Scientist: The target is an HTH gntR-type domain-containing protein from Actinomycetes, with this sequence: MVERTGRAGYLQIADDLRERIRTGEMAPGSPLPSTARLAETYEVSLGVVKMAVGILRTEGLVVGQQGKGVFVREGAAPEPSGTSEDPLTEIRAALREQSRRIERLEATVAELGGRSASAKK

The starting antibody Fv is: VH: EVQLVQSGAEVKKPGESLKISCKGSGYIFFIYYIGWVRQMPGKGLEWMGDIFPKKSTTTYSEKFKVQVTISADKSISTAYLQWSSLKASDTAMYYCARLDIIPMDPSLTWFHYWGQGTLVTVSS VL: DIVMTQTPLSLSVTPGQPASISCRSSQSLVNSNGNNNLHWYLQKPGQSPQLLIYKASSRFWGVPDRFSGSGSGTDFTLKISRVEAEDVGVYYCSQHLDGRATFGQGTKVEIK

Predicted starting complex, target first:
Amino acid sequence: MVERTGRAGYLQIADDLRERIRTGEMAPGSPLPSTARLAETYEVSLGVVKMAVGILRTEGLVVGQQGKGVFVREGAAPEPSGTSEDPLTEIRAALREQSRRIERLEATVAELGGRSASAKK
Amino acid sequence: EVQLVQSGAEVKKPGESLKISCKGSGYIFFIYYIGWVRQMPGKGLEWMGDIFPKKSTTTYSEKFKVQVTISADKSISTAYLQWSSLKASDTAMYYCARLDIIPMDPSLTWFHYWGQGTLVTVSS
Amino acid sequence: DIVMTQTPLSLSVTPGQPASISCRSSQSLVNSNGNNNLHWYLQKPGQSPQLLIYKASSRFWGVPDRFSGSGSGTDFTLKISRVEAEDVGVYYCSQHLDGRATFGQGTKVEIK
């Protein structure tokens, strides 16, 4: 059950998905589950899921691919947040994120030599 | 931030009952499995079982199936491990852990977030 | 239950030298999607276990690149390219295929 703490349910769902992207459990370039599957998982309406995914899209964590669904953006940071109020610490985190993106893109390019990077389902 | 906070250490006598807790915070509790892992003094890790709070569905290791009860109260984001009658051989460290699942491959799962452990000492 | 067998059970390593730990399962850990359901954990002295490697070879977030996993099916290996003092602890392999988990016996890694 999504908590009833005064925080909107779509924000809690966005927080959950954001954490999974940040930890790498939802890998860059991988697809998100369908809106229907997410609605079932979180026990919410399709509209609430779309709002949550919309938050992630606005934050640049996911992208839509026409006819293929929603995917985790390449280079999404697998690093936890919540301890940095220092601008210099934030800049270092961003630089580490960009370095990890470059490494992942290089690996993806090597892997794409004989197969599509599209979603598997 | 995701946290699993377990109840404090327990010193009990054989034959007494006990219920220890694991409270999850910083995430949507009811959609993740919570597992229980035993570590006897100087020994390795043993999976005892887990619970899916959304459905109240439990799976037990055959070794622990009749020895403990796993439950959860999703209204307070808490999982429980309980004994009706403790034995000295139940002396161990008990960890709870949140299972993470890849959404597109749900048969693929692992123990990501761990509680700090609850030491249970049962002395005759 | 799927039996997980680790070798060696104890390993003493000179700092900066490599270490290798083997894990063998009593049956294939490949699921219907082709993924190996084999994960590695480290328990440092006095701490809770922590995830190192999932899906046999994927390093978890924050894990140094000196750790690598390999193998498929029933035979898996964890390698540490250069052991550091902070790597001391007990390493466990684990599977969670079909909703039931088992751990290997653990491999204690010490510095000489």
């Amino acid at each position: 059950m999504v908590e009833r703490t005064g925080r909107a349910g779509y924000l809690q769902i966005a927080d959950d998905l954001r954490e999974r992207i940040r930890t790498g459990e939802m890998a860059p370039g991988s697809p998100l589950p369908s809106t229907a599957r997410l609605a079932e998982t979180y026990e919410v309406s399709l509209g609430v899921v779309k709002m949550a995914v919309g938050i992630l899209r606005t934050e640049g964590l996911v992208v839509g691919q026409q006819g293929k669904g929603v995917f985790v953006r390449e280079g999404a940071a697998p690093e936890p947040s919540g301890t940095s109020e220092d601008p210099l610490t934030e800049i270092r985190a961003a630089l580490r994120e960009q370095s990890r993106r470059i490494e992942r893109l290089e690996a993806t390019v090597a892997e794409l030599g004989g197969r599509s990077a599209s979603a598997k389902k | 931030e995701v946290q699993l906070v377990q109840s404090g250490a327990e010193v009990k006598k054989p034959g007494e009952s006990l219920k220890i807790s694991c409270k999850g915070s910083g995430y949507i509790f009811f959609i993740y499995y919570i597992g229980w892992v035993r570590q006897m003094p100087g020994k390795g890790l043993e999976w005892m079982g887990d619970i899916f709070p959304k459905k109240s569905t439990t799976t037990y290791s055959e070794k622990f199936k009749v020895q403990v009860t796993i439950s959860a109260d999703k209204s307070i984001s808490t999982a429980y491990l309980q004994w009706s009658s403790l034995k000295a051989s139940d002396t161990a460290m008990y960890y709870c852990a949140r299972l993470d699942i890849i959404p597109m491959d749900p048969s693929l799962t692992w123990f990501h977030y761990w509680g700090q452990g609850t030491l249970v000492t049962v002395s005759s | 239950d799927i039996v997980m067998t680790q070798t060696p059970l104890s390993l003493s390593v000179t700092p900066g030298q490599p270490a290798s730990i083997s894990c063998r399962s009593s049956q294939s850990l490949v699921n219907s999607n082709g993924n190996n359901n084999l994960h590695w954990y480290l328990q440092k002295p006095g701490q809770s276990p922590q995830l190192l490697i999932y899906k046999a070879s994927s390093r978890f977030w924050g894990v140094p690149d000196r750790f690598s996993g390999s193998g498929s099916g029933t035979d898996f290996t964890l390698k540490i390219s250069r052991v550091e003092a902070e790597d001391v602890g007990v390493y466990y392999c684990s599977q969670h295929l079909d909703g039931r988990a088992t751990f290997g016996q653990g491999t204690k890694v010490e510095i000489k």

Where do they meet?

Colleague: The structures and the effect of each substitution come from computational prediction, not measurement. HC and LC mark the antibody's heavy and light chains, each numbered sequentially.

CDR-H1 lies against helical target residues, including I13, D16, R20, T41 and Y42. CDR-H3 reaches target E19, R20 and T23 and the following loop, around E25, M26 and P33. CDR-L2 meets target T23 and P78 to P80.

Scientist: What happens with HC I28N and HC Y32F together?

Colleague: The pair is expected to reduce affinity. HC I28 packs against target V2, Q12, I13 and Y42, while HC Y32 hydrogen-bonds to target D16 and R20. The variant cannot be placed reliably. Asparagine is less hydrophobic and phenylalanine lacks the hydroxyl, so either could be responsible.

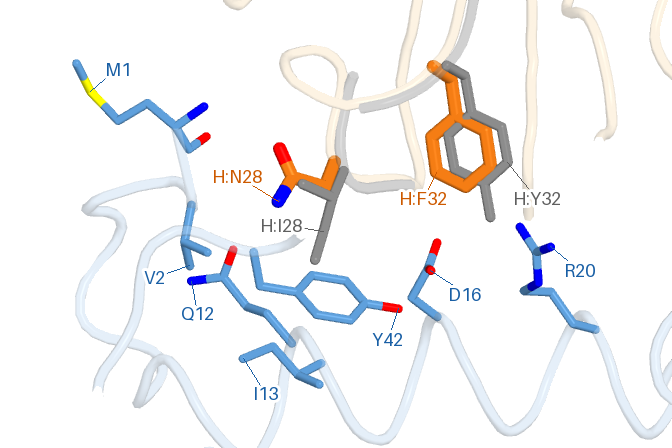
HC I28N and Y32F near target I13, D16, R20 and Y42, with old side chains gray, new ones orange and target residues blue. The close-ups each come from a single predicted structure, whose polar contacts are dashed; only those that persist from model to model count as bonds in the text.

Scientist: And HC Y113H?

Colleague: It scores below the start, which remains the working design. HC Y113, in CDR-H3, rests against target E19 and hydrogen-bonds to it. The new pose is uncertain, but the shorter histidine may not reach that carboxylate.

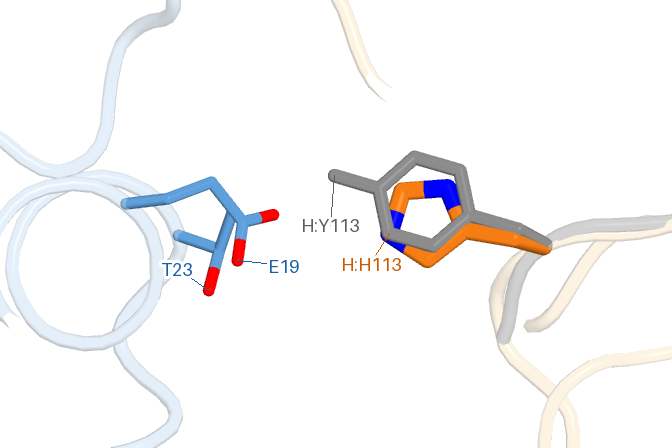
HC Y113H with target E19 and T23.

Scientist: What about HC F30N with LC W61S?

Colleague: The predicted effect is negative. HC F30 in CDR-H1 lies against target M1, Y42 and E43, and LC W61 in CDR-L2 covers target P78, E79 and P80. No dependable pose emerges. Both substitutions trade an aromatic ring for a small polar group, probably sacrificing packing.

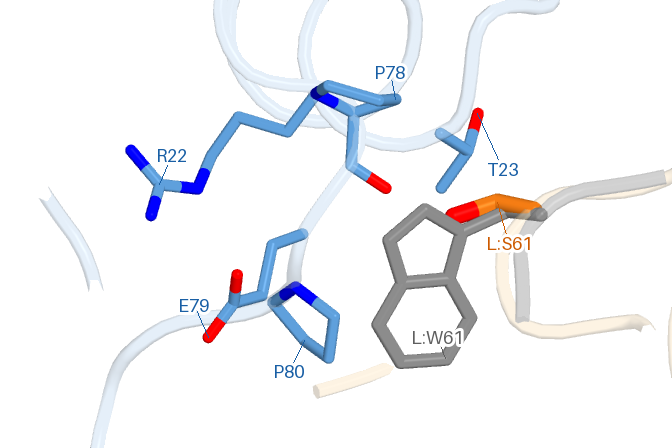
LC W61S with target P78, E79 and P80.

Scientist: How does HC F30S do alone?

Colleague: It is expected to reduce affinity. Its placement is unresolved, but serine presumably cannot cover the surface that the ring occupies on target M1, Y42 and E43.

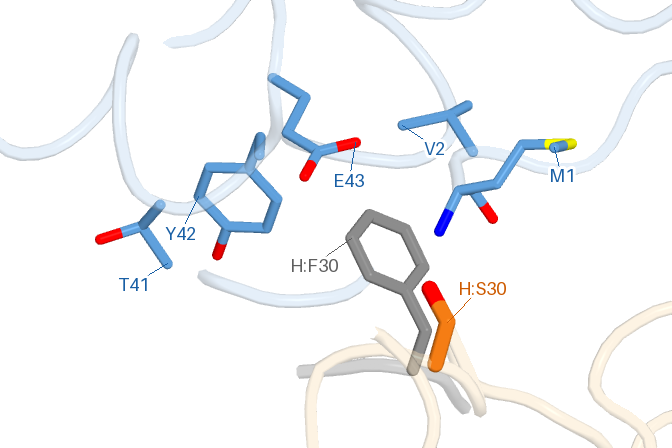
HC F30S with target M1, Y42 and E43.

Scientist: And HC F30N with HC I31V?

Colleague: That design scores below the start. These neighbors originally share target Y42, with HC I31 also touching target T41. Losing the ring is a plausible cause, given HC F30S, but there is no trustworthy pose and valine's own effect is not isolated.

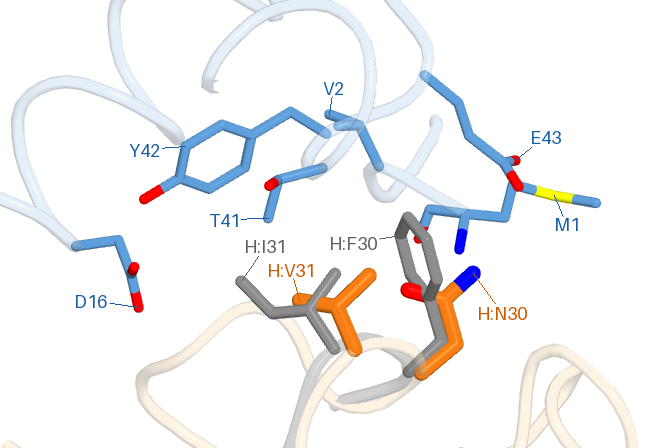
HC F30N and I31V with target M1, T41, Y42 and E43.

Scientist: What does HC I102D do?

Colleague: Its predicted effect is negative. HC I102, in CDR-H3, only grazes target E25. The variant's geometry is unclear, though an aspartate near that glutamate could be repelled.

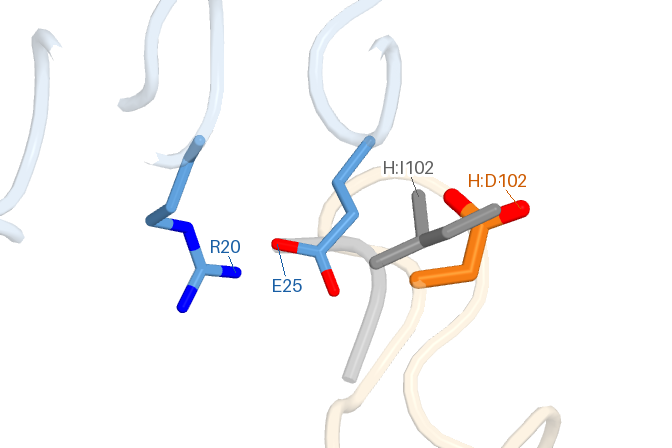
HC I102D with target R20 and E25.

Scientist: How about HC H112Q?

Colleague: It is expected to enhance affinity greatly, and becomes the working design. The CDR-H3 histidine sits against target T23, whereas glutamine only brushes target T23 and E25. HC Y113 also stops packing against target E19. These contacts do not explain the gain.

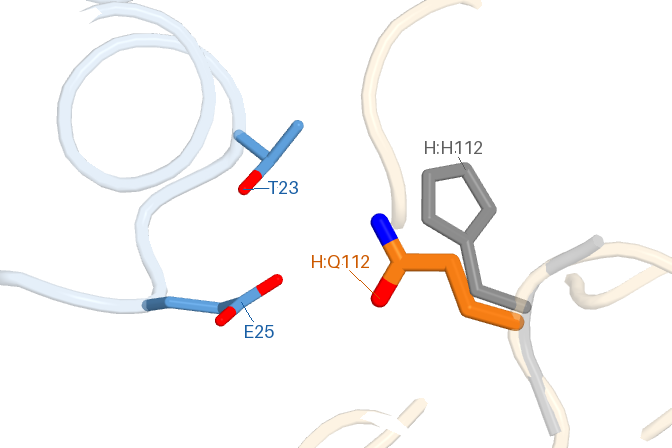
HC H112Q with target T23 and E25.

Scientist: And HC D100K?

Colleague: It scores far below the working design. The CDR-H3 aspartate sits close to the like-charged target E25, and lysine forms a salt bridge there instead. However, the pose shifts. HC K74 gains a salt bridge to target E43, but HC Y32 loses its packing against target R20, and HC P103 leaves target M26 and P33 for E25. Accommodating the long lysine may cost more than the charge pairs return.

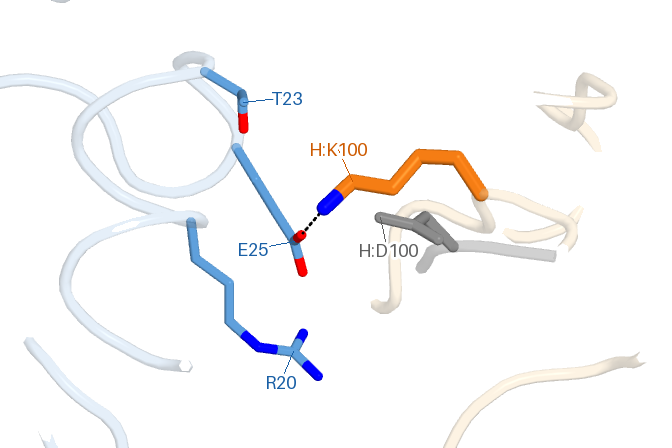
HC D100K with target R20, T23 and E25.

Scientist: What about HC I31K with HC M104A?

Colleague: The predicted effect is strongly negative. HC I31 contacts target T41 and Y42, and HC M104 in CDR-H3 lies on target P31 and P33. The variant has no reliable placement. Putting a charge at the first position or trimming the second could each spoil hydrophobic packing.

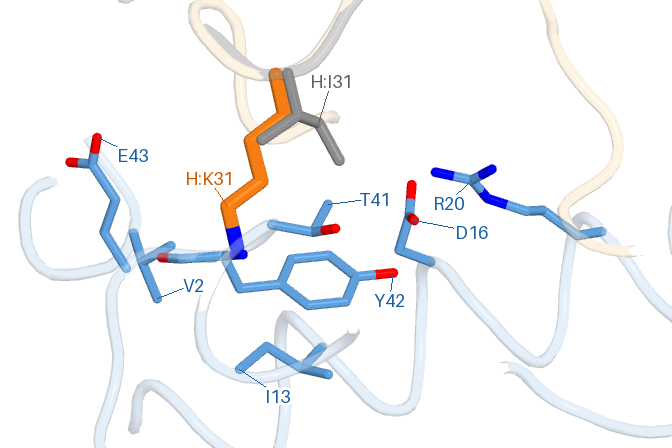
HC I31K with target T41 and Y42.

Scientist: And HC F30G?

Colleague: It is expected to reduce affinity sharply. In the working design, the ring touches target M1, V2, Y42 and E43. The new pose is uncertain, but glycine has no side chain to offer them and may also loosen the loop.

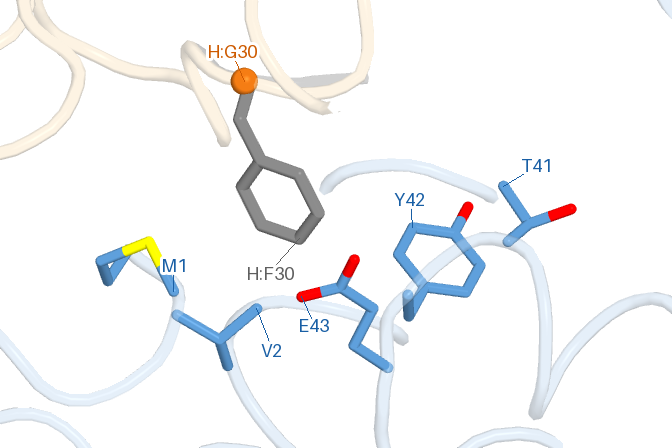
HC F30G with target M1, V2, Y42 and E43.

Scientist: How do HC I101Y and HC W110H fare together?

Colleague: They score far below the working design. In CDR-H3, HC I101 lightly touches target R20 and E25, while tyrosine finds no consistent partner. HC W110 packs against target E25, which histidine only skims. HC D100 also loses its packing with target E25, and HC P103 with target M26 and P33. Either substitution could be unseating the loop.

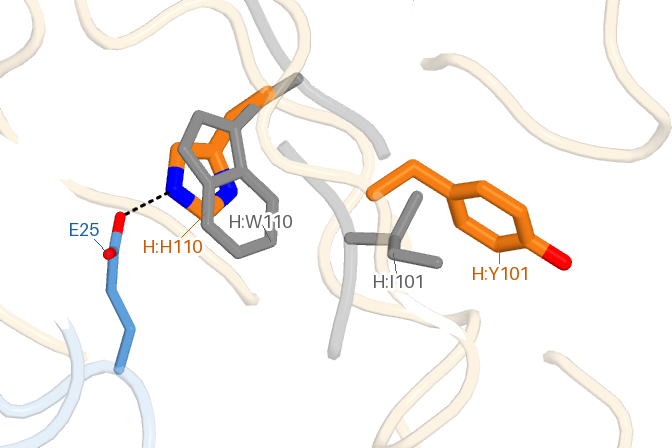
HC I101Y and W110H with target E25.

Scientist: What happens with HC D100G?

Colleague: The predicted effect is positive, and it joins HC H112Q in the working design. Glycine hardly contacts target E25 but removes the negative charge beside it. The HC I101 backbone gains a hydrogen bond to that glutamate, although LC W61 loses its packing with target T23. Since lysine also removes the acid, the benefit probably depends on space or flexibility as well as charge.

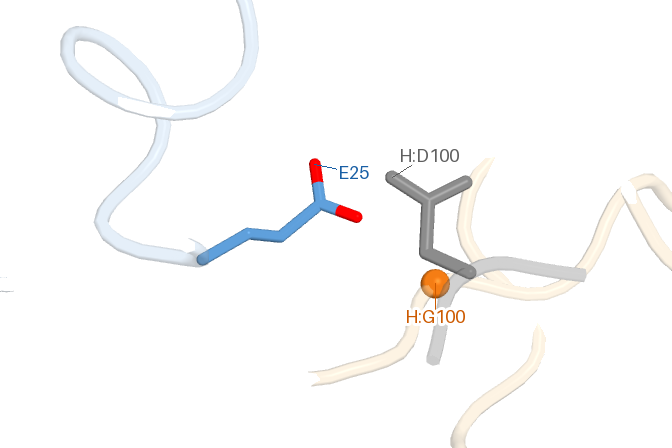
HC D100G with target E25.

Scientist: And HC F30V?

Colleague: A large reduction in affinity is expected. Valine keeps the contact with target M1 but loses target Y42 and E43. Hydrophobicity alone seems insufficient without the ring's reach and breadth.

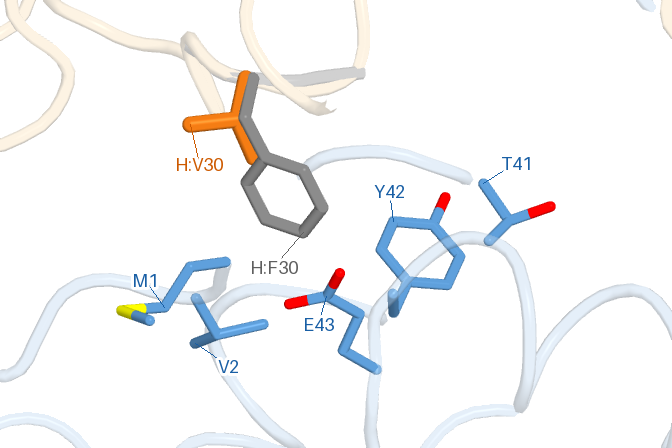
HC F30V with target M1, Y42 and E43.

Scientist: What about HC I31V with LC R59L?

Colleague: This scores above the working design, and both substitutions carry forward. Valine packs against target T41 and Y42 as isoleucine does, and LC position 59 in CDR-L2 has no stable target contact before or after. The pose shifts, settling HC Q112 against target T23 and taking HC M104 off target P33. Neither substitution can be credited alone.

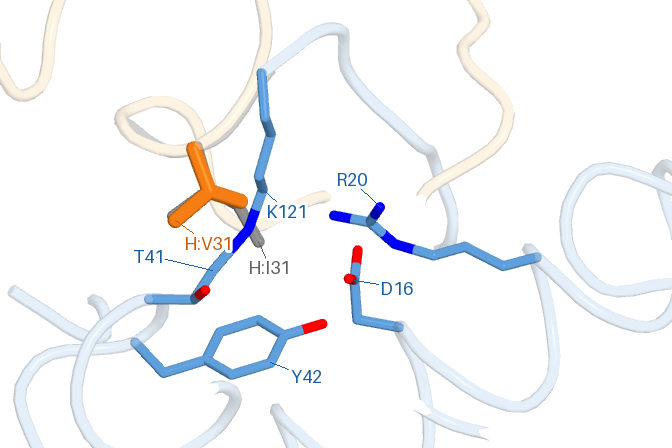
HC I31V with target D16, R20, T41 and Y42.

Scientist: And HC R98Y with HC I101L?

Colleague: The predicted effect is strongly negative. HC R98 in CDR-H3, initially paired with target E19, has no steady partner in the working design, and tyrosine just grazes target E25. Leucine brushes target R20 and E25 without the backbone hydrogen bond that HC I101 makes. The pose moves, and packing is lost between HC W110 and target E25 and between HC Q112 and target T23. Either substitution may reshape the loop.

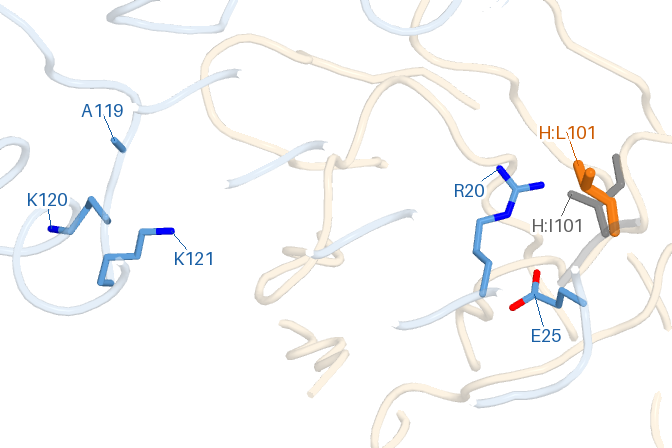
HC I101L with target R20 and E25.

Scientist: What does HC I102G do?

Colleague: It is expected to reduce affinity greatly. HC I102 now packs against target E25, whereas glycine makes no lasting contact, and the pose shifts. The isoleucine probably supplies both packing and loop stiffness.

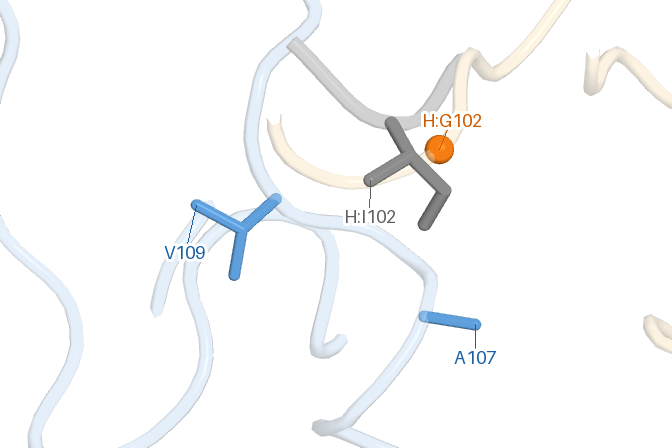
HC I102G with target A107 and V109.

Scientist: Which design is best overall?

Colleague: The one carrying HC I31V, HC D100G, HC H112Q and LC R59L. It scores far above the start, and its interface is confidently predicted. Its sequence is: VH: EVQLVQSGAEVKKPGESLKISCKGSGYIFFVYYIGWVRQMPGKGLEWMGDIFPKKSTTTYSEKFKVQVTISADKSISTAYLQWSSLKASDTAMYYCARLGIIPMDPSLTWFQYWGQGTLVTVSS VL: DIVMTQTPLSLSVTPGQPASISCRSSQSLVNSNGNNNLHWYLQKPGQSPQLLIYKASSLFWGVPDRFSGSGSGTDFTLKISRVEAEDVGVYYCSQHLDGRATFGQGTKVEIK

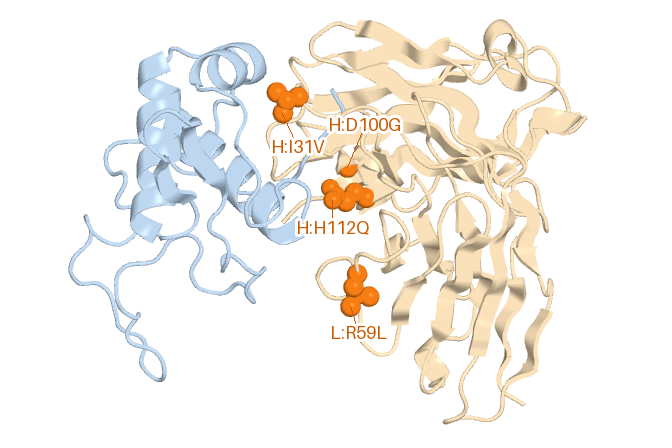
The final complex, with the target pale blue, the antibody pale orange and side chains that differ from the start as orange spheres.

Scientist: So what does this target want from a binder?

Colleague: The predictions favor hydrophobic CDR-H1 packing around target Y42, with a large aromatic at HC 30 and aliphatic side chains at HC 28 and 31. Beside that patch, HC Y32 hydrogen-bonds to target D16 and R20, HC Y113 to target E19, and HC K54 forms a salt bridge with target E40.

Around target E25, they favor glycine at HC 100, a backbone hydrogen bond from HC I101, and bulky packing from HC I102 and HC W110. Glutamine suits HC 112, hydrogen-bonding to target E25 in the final model. LC Y54 and LC F60 hold target T23, while LC W61 rests on target R22.

They disfavor smaller residues at HC 30, aspartate or lysine at HC 100, aspartate or glycine at HC 102, and histidine at HC 113. Preferences at HC 28, 31, 32, 101 and 110 and LC 61 are less certain, because those positions change only in paired substitutions.